# A nanobody against a DUF3606 protein, one step at a time

The surface this nanobody covers has an extended stretch near the target's N-terminus, the face of a neighbouring helix, and the edge of another helix. The target is a DUF3606 domain-containing protein from Luteibacter anthropi, possibly just one domain of it. All structures and shifts in binding described here come from computation, not measurement.

Target sequence: MNVVGINTTDLSKIRIDINQATDLRYWMRNLGVTAHELCLAVAAAGDVPTDVRAEIRRRRRMFAPDRA

Starting nanobody: EVQLQASGGGLVQAGGSLRLSCAASGRTDDTEIMAWFRQAPGKEREFVTAILLALGKASYTDSVKGRFTISRDNAKNTVYLEMNSLKPEDTAVYYCATSEYFDRDSYTRPSSYDYWGQGTQVTVSS

Backbone model:
């Protein structure tokens, strides 16, 4: 019975830890962003995934070229 | 495509224990979350527990906390549900499910899961 480090948590309250490589990779994939984008969003919005997602969307609308 | 096979169900007396297994096969490299749901006769499927595979973090519905434990075999693409202190209210068909995506606001909804096992019956007698 080899169970790898399972932590019980409330997944609705999960936080992003960009200083852990596994977290960084996971949230890059989950949010569809580069490491740079993720780090900037966390610096601006904190470590709550919904806040980070909103910040990523805000930055992409602000800096995106116009779309036809 | 991912195939899931749930097993380990059975008949137990109240207070007893069972261990369910959910084996994943096919293109499992992209699976992000695996979950257990259950459905009692005449009711909708309800969330029991889920595990974020890469992070090793799990969540439980309130009615099973402290009694049920989800775990994973990191070599076999298998998750387990160890159910202890079983109650007649736990009687249901238990389904495992998986998705490539985790959303913290919707992971307890069956519609968030792309692949489902056929289910295994758990019956807890009083």
């Amino acid at each position: 019975m080899n169970v790898v480090g399972i932590n019980t948590t409330d997944l609705s309250k999960i936080r992003i830890d960009i200083n852990q490589a596994t977290d960084l990779r996971y949230w890059m994939r989950n949010l569809g962003v580069t490491a740079h984008e993720l780090c900037l969003a966390v610096a601006a919005a904190g470590d709550v995934p919904t806040d980070v997602r909103a910040e990523i969307r805000r930055r992409r609308r602000m800096f995106a070229p116009d779309r036809a | 495509e991912v195939q899931l096979q749930a097993s380990g169900g059975g008949l137990v007396q109240a207070g007893g224990s069972l261990r369910l297994s959910c084996a994943a096969s096919g293109r499992t490299d992209d699976t992000e979350i695996m979950a257990w749901f259950r459905q009692a006769p005449g009711k909708e499927r309800e969330f029991v527990t889920a595990i974020l595979l890469a992070l090793g973090k799990a969540s439980y519905t309130d009615s099973v906390k402290g009694r049920f434990t989800i775990s994973r075999d990191n070599a076999k693409n298998t998750v387990y549900l160890e159910m202890n202190s079983l109650k007649p209210e736990d009687t249901a068909v238990y389904y495992c499910a998986t998705s490539e995506y985790f959303d913290r606001d919707s992971y307890t909804r069956p519609s968030s899961y792309d692949y489902w096992g056929q289910g295994t019956q758990v019956t807890v007698s009083s």

Residues are numbered sequentially along each chain, not by an antibody scheme. Initially, the binder's CDR2 pairs backbone to backbone with the target's short Asn7–Thr9 strand, CDR1 meets the helix around target Tyr26, and CDR3 lies over target Leu11, Ser12 and Ile14. Every change is in the binder, and each step is compared with the baseline, the best design up to that point.

## The Leu11 patch and the helix rim

The first step combines Ala50→Tyr, Leu52→Phe and Arg104→Ser, and predicted affinity falls. In the baseline, Ala50 only grazes target Leu11, Leu52 rests on Leu11 and Tyr26, and Arg104 reaches target Ser12, Ile14, Pro49 and Thr50. The variant cannot be placed reliably. Added aromatic rings near Leu11 might crowd the interface, but no single change can be blamed.

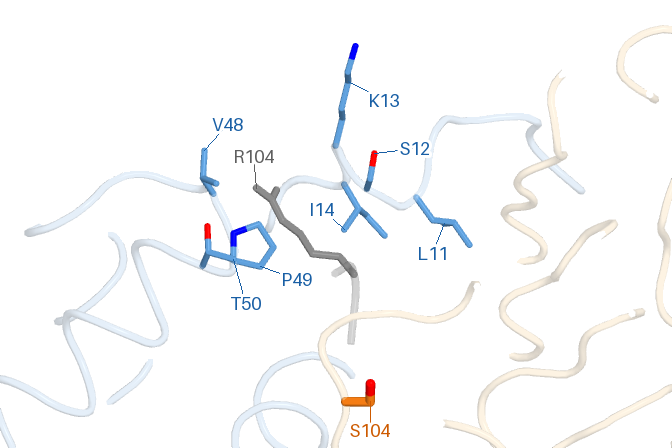
Arg104→Ser overlaid on the earlier pose near target Ser12, Ile14 and Thr50, with the old side chain gray, the new one orange and target residues blue. Each close-up shows one of several predicted models, with close polar atoms joined by dashes; a bond that most other predictions lack is treated as absent in the text.

With Asp30→Tyr in CDR1, predicted binding is essentially unchanged. The aspartate forms a salt bridge with target Arg29, which neutral tyrosine cannot do. That charge pair may be dispensable, though the variant's pose is too uncertain to show what replaces it. Asp30 stays.

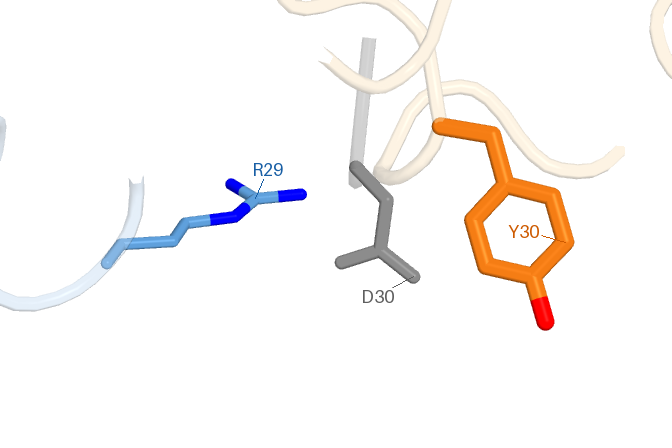
Asp30→Tyr overlaid on the earlier pose, beside target Arg29.

## The target's strand and the Ser12 loop

Gly56→Asn in CDR2 is expected to enhance affinity. The backbone hydrogen bond to target Asn7 survives, and the new side chain lies against target Val4 and Ile6, which glycine has no side chain to cover. That extra packing plausibly outweighs a lost contact between binder Phe102 and target Trp27. Asn56 joins the baseline.

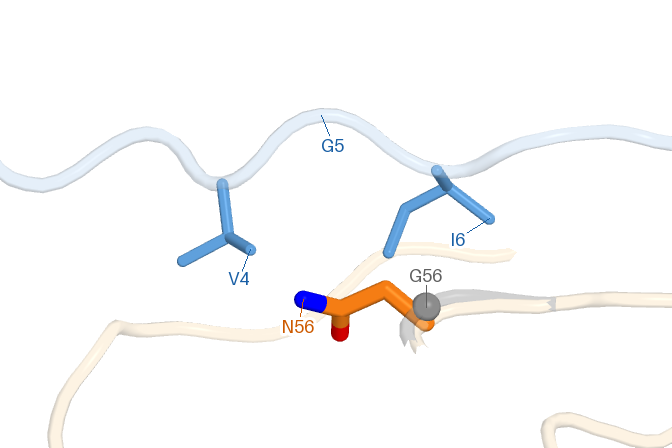
Gly56→Asn with target Val4, Gly5 and Ile6.

When Ser59→Tyr and Arg104→Tyr come together, computed binding goes down sharply. Ser59 had hydrogen-bonded to the backbone of target Thr9 and touched Leu11, while Arg104 had bonded to the backbone of Ser12. No dependable pose emerges. Bulky rings may not fit so close to the target's main chain, but their separate effects are unknown.

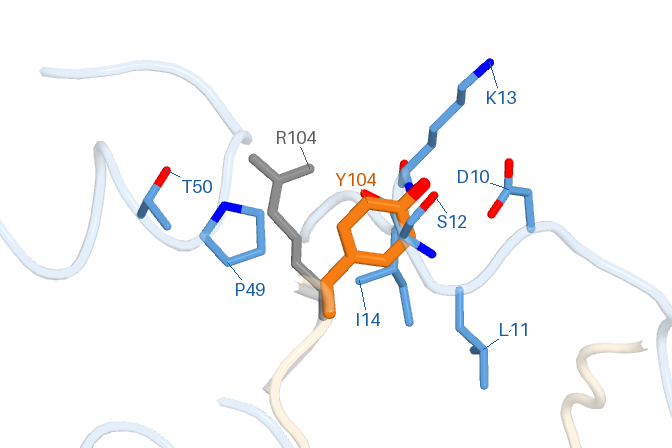
Arg104→Tyr overlaid on the earlier pose, near target Ser12, Ile14 and Thr50.

Next comes Arg104→Phe alone, and predicted binding is reduced. The ring settles on target Thr50, giving up arginine's hydrogen bond to Ser12 and its packing on Ser12 and Ile14. Greasy contact with Thr50 from here seems a poor trade for touching that loop.

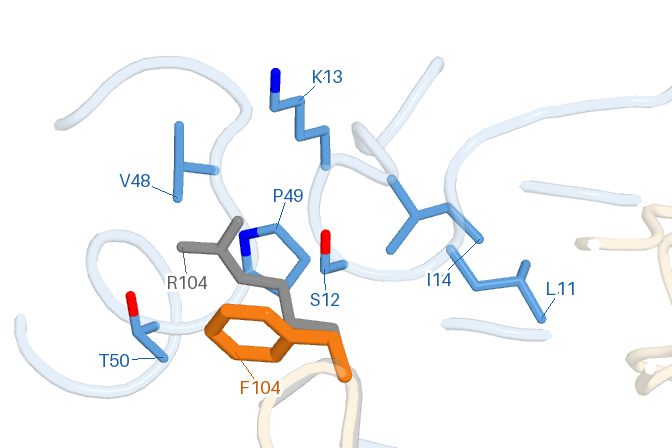
Arg104→Phe among target Ser12, Ile14, Pro49 and Thr50.

Arg104→Ser is then paired with Tyr107→Phe, and predicted affinity rises. Serine keeps contact with target Ser12, and Phe107 covers Leu11 and Ser12 as tyrosine did. Elsewhere, binder Ser59 gains a hydrogen bond to the Leu11 backbone, while Asn56 loses touch with Val4. CDR3 may now sit more comfortably against the loop. Both changes are carried forward.

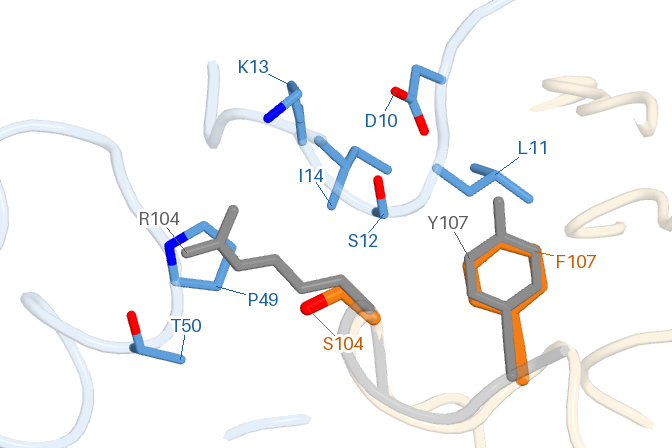
Arg104→Ser and Tyr107→Phe near target Leu11, Ser12 and Ile14.

The reversal Phe107→Tyr leaves predicted binding about where it was. Either ring lies on target Leu11 and Ser12, so the hydroxyl appears to matter little. This points to Arg104→Ser as the main source of the preceding gain, perhaps because a small residue is easier to seat than a long, flexible, charged one. The baseline keeps Phe107.

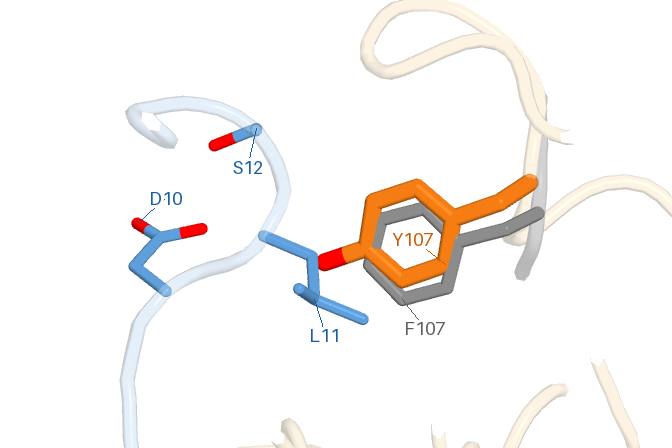
Phe107→Tyr beside target Asp10, Leu11 and Ser12.

## The helix face around Tyr26

A step combining Leu52→Gly, Leu55→Tyr and Phe102→Leu is expected to reduce affinity greatly. In the baseline, Leu52 spans target Leu11 and Tyr26, Leu55 sits on Thr22, Asp23 and Tyr26, and Phe102 covers Leu11, Ile14 and Trp27. The variant has no trustworthy pose. Much of the hydrophobic centre is reshaped at once, so the loss cannot be pinned on one position.

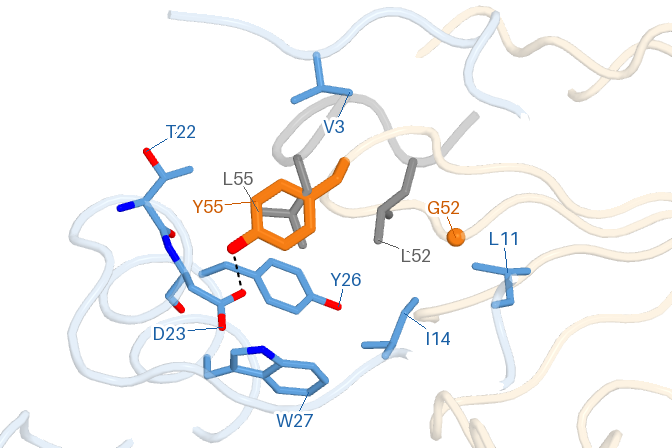
Leu55→Tyr and Leu52→Gly near target Leu11, Thr22, Asp23 and Tyr26.

For Leu55→Trp by itself, predicted affinity falls steeply. Leucine fits against the target helix at Thr22, Asp23 and Tyr26, whereas the tryptophan variant finds no convincing placement. The likely explanation is that a large, rigid indole needs more room than this spot offers.

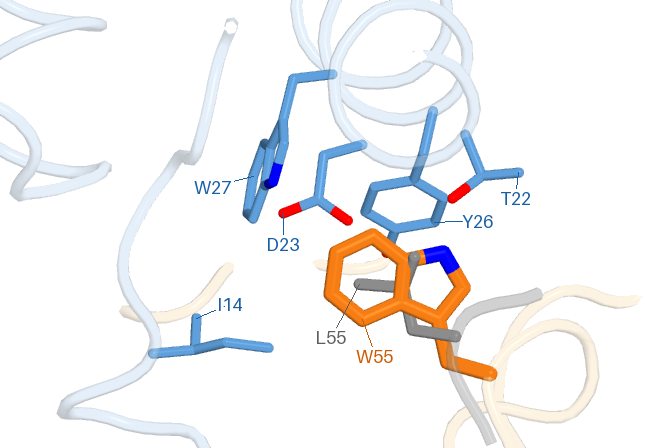
Leu55→Trp with target Thr22, Asp23, Tyr26 and Trp27.

Leu55→Ile follows, and computed binding goes down. Isoleucine still touches target Thr22 and Tyr26 but no longer Asp23. It is as large and as hydrophobic as leucine but branches closer to the backbone, which suggests that shape matters here as well as size. Leu55 stays.

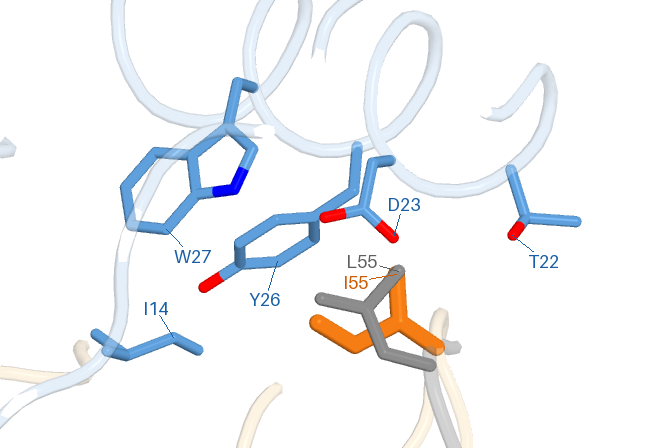
Leu55→Ile against target Thr22, Asp23 and Tyr26.

## The strand pairing and its surroundings

With Asn56→Gly and Ala58→Thr, predicted binding is reduced. Position 56 loses steady contact with the target, and the backbone at 58 bonds to target Leu11 instead of Asn7 and Thr9. Binder Ser59 also loses its hydrogen bonds and Ile51 leaves target Ile6, although Lys57 picks up Ile14. The strand pairing appears to have slipped. The step undoes an earlier gain, so threonine's own share is unclear.

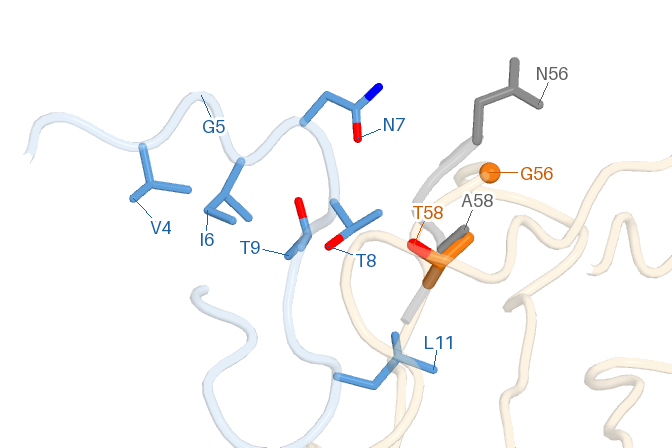
Ala58→Thr and Asn56→Gly along target Val4 to Thr9 and Leu11.

Leu52→Ile, Tyr101→Lys and Asp105→Leu arrive together, and predicted affinity rises substantially. Ile52 keeps leucine's contacts with target Leu11 and Tyr26. Where Tyr101 had no lasting contact, lysine hydrogen-bonds to the backbone of target Asn30, though it comes near the like-charged Arg53. Leu105 packs against target Thr50, which aspartate only brushed.

The new CDR3 contacts could explain the gain, but no change is tested alone. It comes despite the loss of a salt bridge from binder Glu32 to target Arg29, and of packing by binder Ala54 on Tyr26 and Arg72 on Ile6. All three changes enter the baseline.

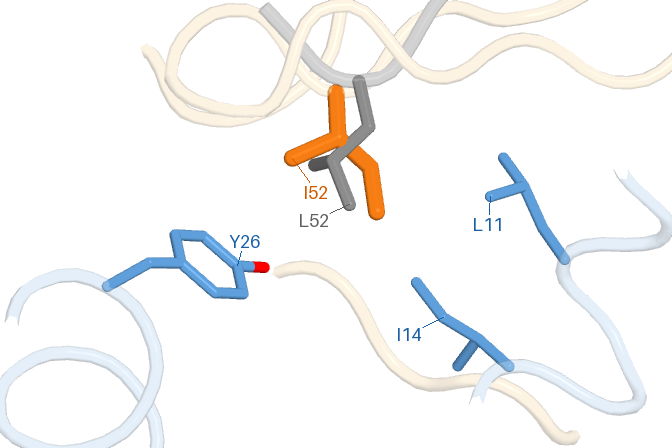
Leu52→Ile with target Leu11, Ile14 and Tyr26.

After Ser59→Gly, predicted binding is effectively unchanged. Serine's hydrogen bonds to the backbone of target Thr9 and Leu11 disappear, and glycine hardly reaches either residue. Meanwhile binder Ala54 and Arg72 regain their contacts. These may compensate, or the serine's bonds may be worth little more than bonds to water. Ser59 is retained.

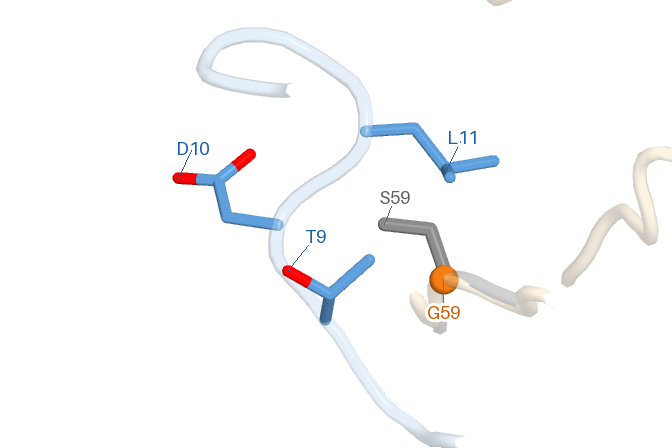
Ser59→Gly beside target Thr9, Asp10 and Leu11.

## CDR3 over Leu11, Ile14 and Trp27

Phe102→Lys brings a large fall in predicted affinity. Phenylalanine packs against target Leu11, Ile14 and Trp27 while its backbone hydrogen-bonds to Asn30. The lysine variant yields no reliable pose, as might be expected when a charged, flexible chain replaces a ring in nonpolar surroundings.

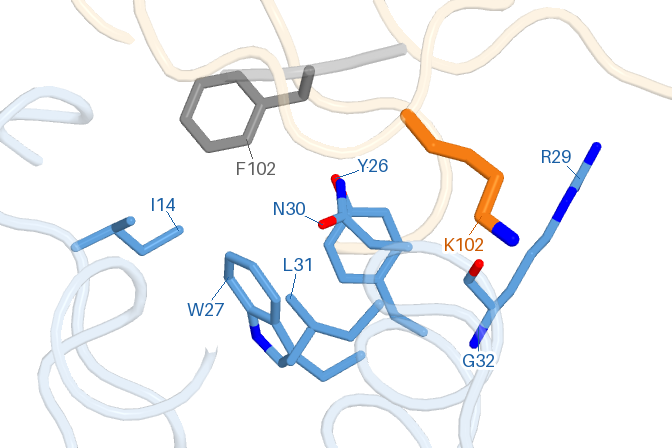
Phe102→Lys overlaid on the earlier pose, near target Ile14, Trp27 and Asn30.

Changing Phe107→Ile sends computed binding far down. Isoleucine holds on to target Leu11 but loses Ser12, and binder Lys101 loses its hydrogen bond to target Asn30. Since phenylalanine and tyrosine perform alike here, the position seems to need a flat ring broad enough to span Leu11 and Ser12.

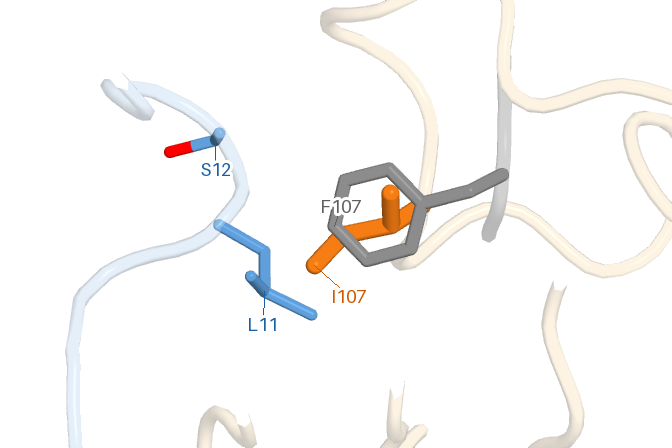
Phe107→Ile next to target Leu11 and Ser12.

With Phe102→Trp, predicted binding is greatly reduced. Tryptophan still packs on target Leu11, Ile14 and Trp27 and adds a hydrogen bond to Tyr26, which binder Ala54 also touches again. However, both Lys101 and the backbone at 102 lose their hydrogen bonds to target Asn30. The larger ring may nudge CDR3 out of place, though the contacts only partly explain so big a drop.

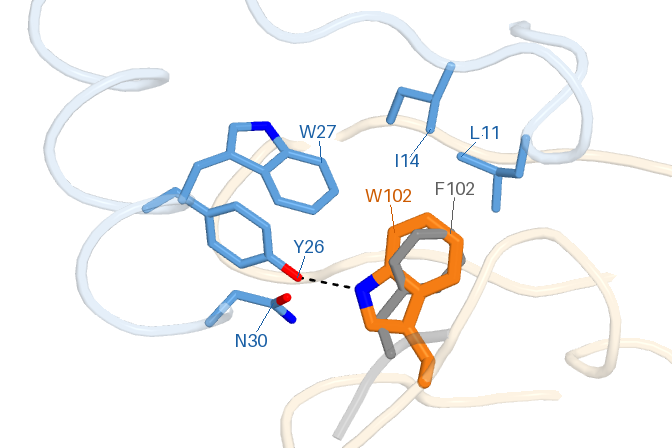
Phe102→Trp among target Leu11, Ile14, Tyr26, Trp27 and Asn30.

## Polar side chains along the helix and strand

For Glu32→Asp in CDR1, predicted binding is improved. Like glutamate, aspartate hydrogen-bonds to target Tyr26 and Asn30 and packs on Tyr26. Binder Ala54 gains packing on Tyr26, and Lys101 on Asn30. The shorter side chain may draw the loops closer to the helix, with less flexibility to give up on binding. Asp32 becomes part of the baseline.

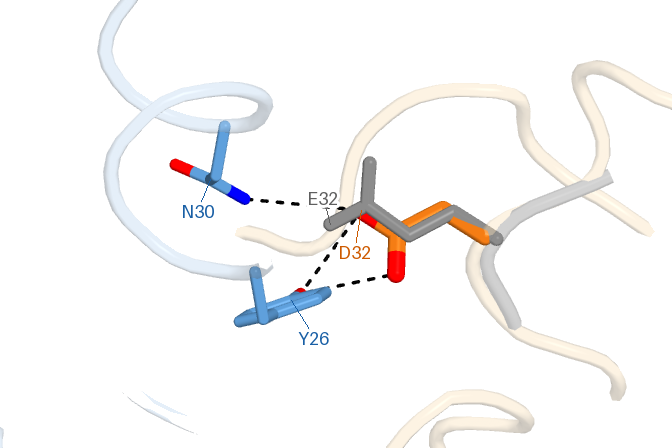
Glu32→Asp with target Tyr26 and Asn30.

Lys57→Gly is expected to reduce affinity severely. Lysine lies against target Thr9, whereas glycine only skims that region. Binder Leu55 gains contact with target Ile14 and Trp27, and Asn56 a backbone bond to Thr9. But Ile51 leaves target Ile6, Asp30 loses its salt bridge to Arg29, and Asp32 its bond to Asn30. Such scattered effects suggest that glycine loosens CDR2 and shifts the whole binder. Lys57 stays.

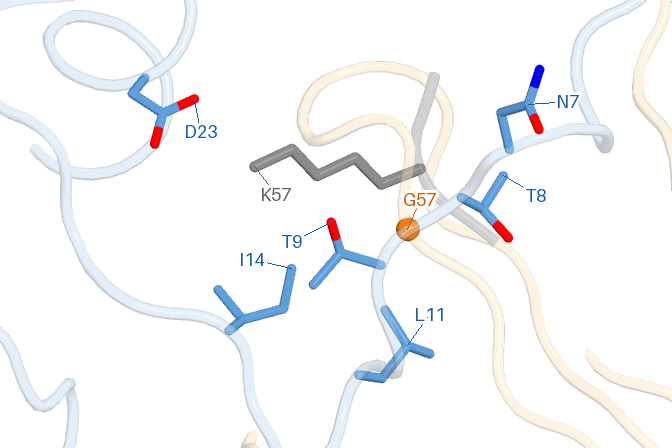
Lys57→Gly near target Thr8, Thr9, Leu11 and Ile14.

## What this target wants from a binder

The best design overall carries Glu32→Asp, Leu52→Ile, Gly56→Asn, Tyr101→Lys, Arg104→Ser, Asp105→Leu and Tyr107→Phe. Its predicted binding is much stronger than that of the starting nanobody, and its interface is modelled with confidence.

Final nanobody: EVQLQASGGGLVQAGGSLRLSCAASGRTDDTDIMAWFRQAPGKEREFVTAIILALNKASYTDSVKGRFTISRDNAKNTVYLEMNSLKPEDTAVYYCATSEKFDSLSFTRPSSYDYWGQGTQVTVSS

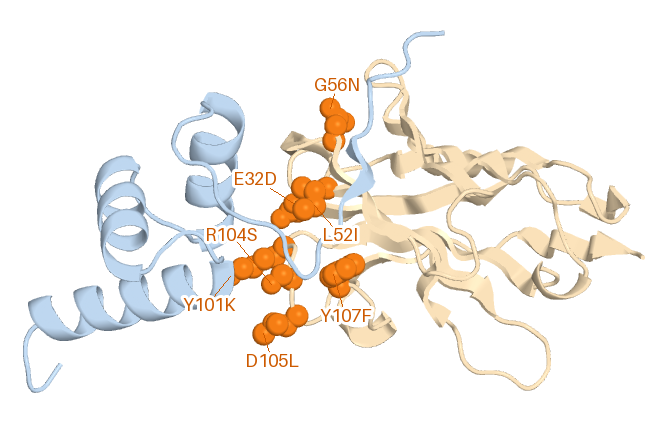
The final complex, with the target pale blue, the binder pale orange and the side chains that differ from the start as orange spheres.

The predictions favor a closely fitted hydrophobic centre over target Leu11, Ile14, Tyr26 and Trp27. On the binder, that means phenylalanine at 102, leucine at 55, an aliphatic residue such as isoleucine or leucine at 52, and phenylalanine or tyrosine at 107.

They also favor an intact backbone pairing with target Asn7–Thr9, made by binder Asn56 and Ala58, with Lys57 resting on Thr9. Around this, the preferred residues are a short acid at 32 for target Tyr26 and Asn30, and a small serine at 104 beside target Ser12. Lys101 and Leu105 extend the interface to target Asn30 and Thr50, but are supported only as a set with Ile52. Binder positions 30 and 59 look more forgiving, on limited evidence.

The things to avoid, by these predictions, are tryptophan at 55 or 102, isoleucine at 55 or 107, lysine at 102, an aromatic ring at 104, glycine at 57, and changes that shift the strand pairing.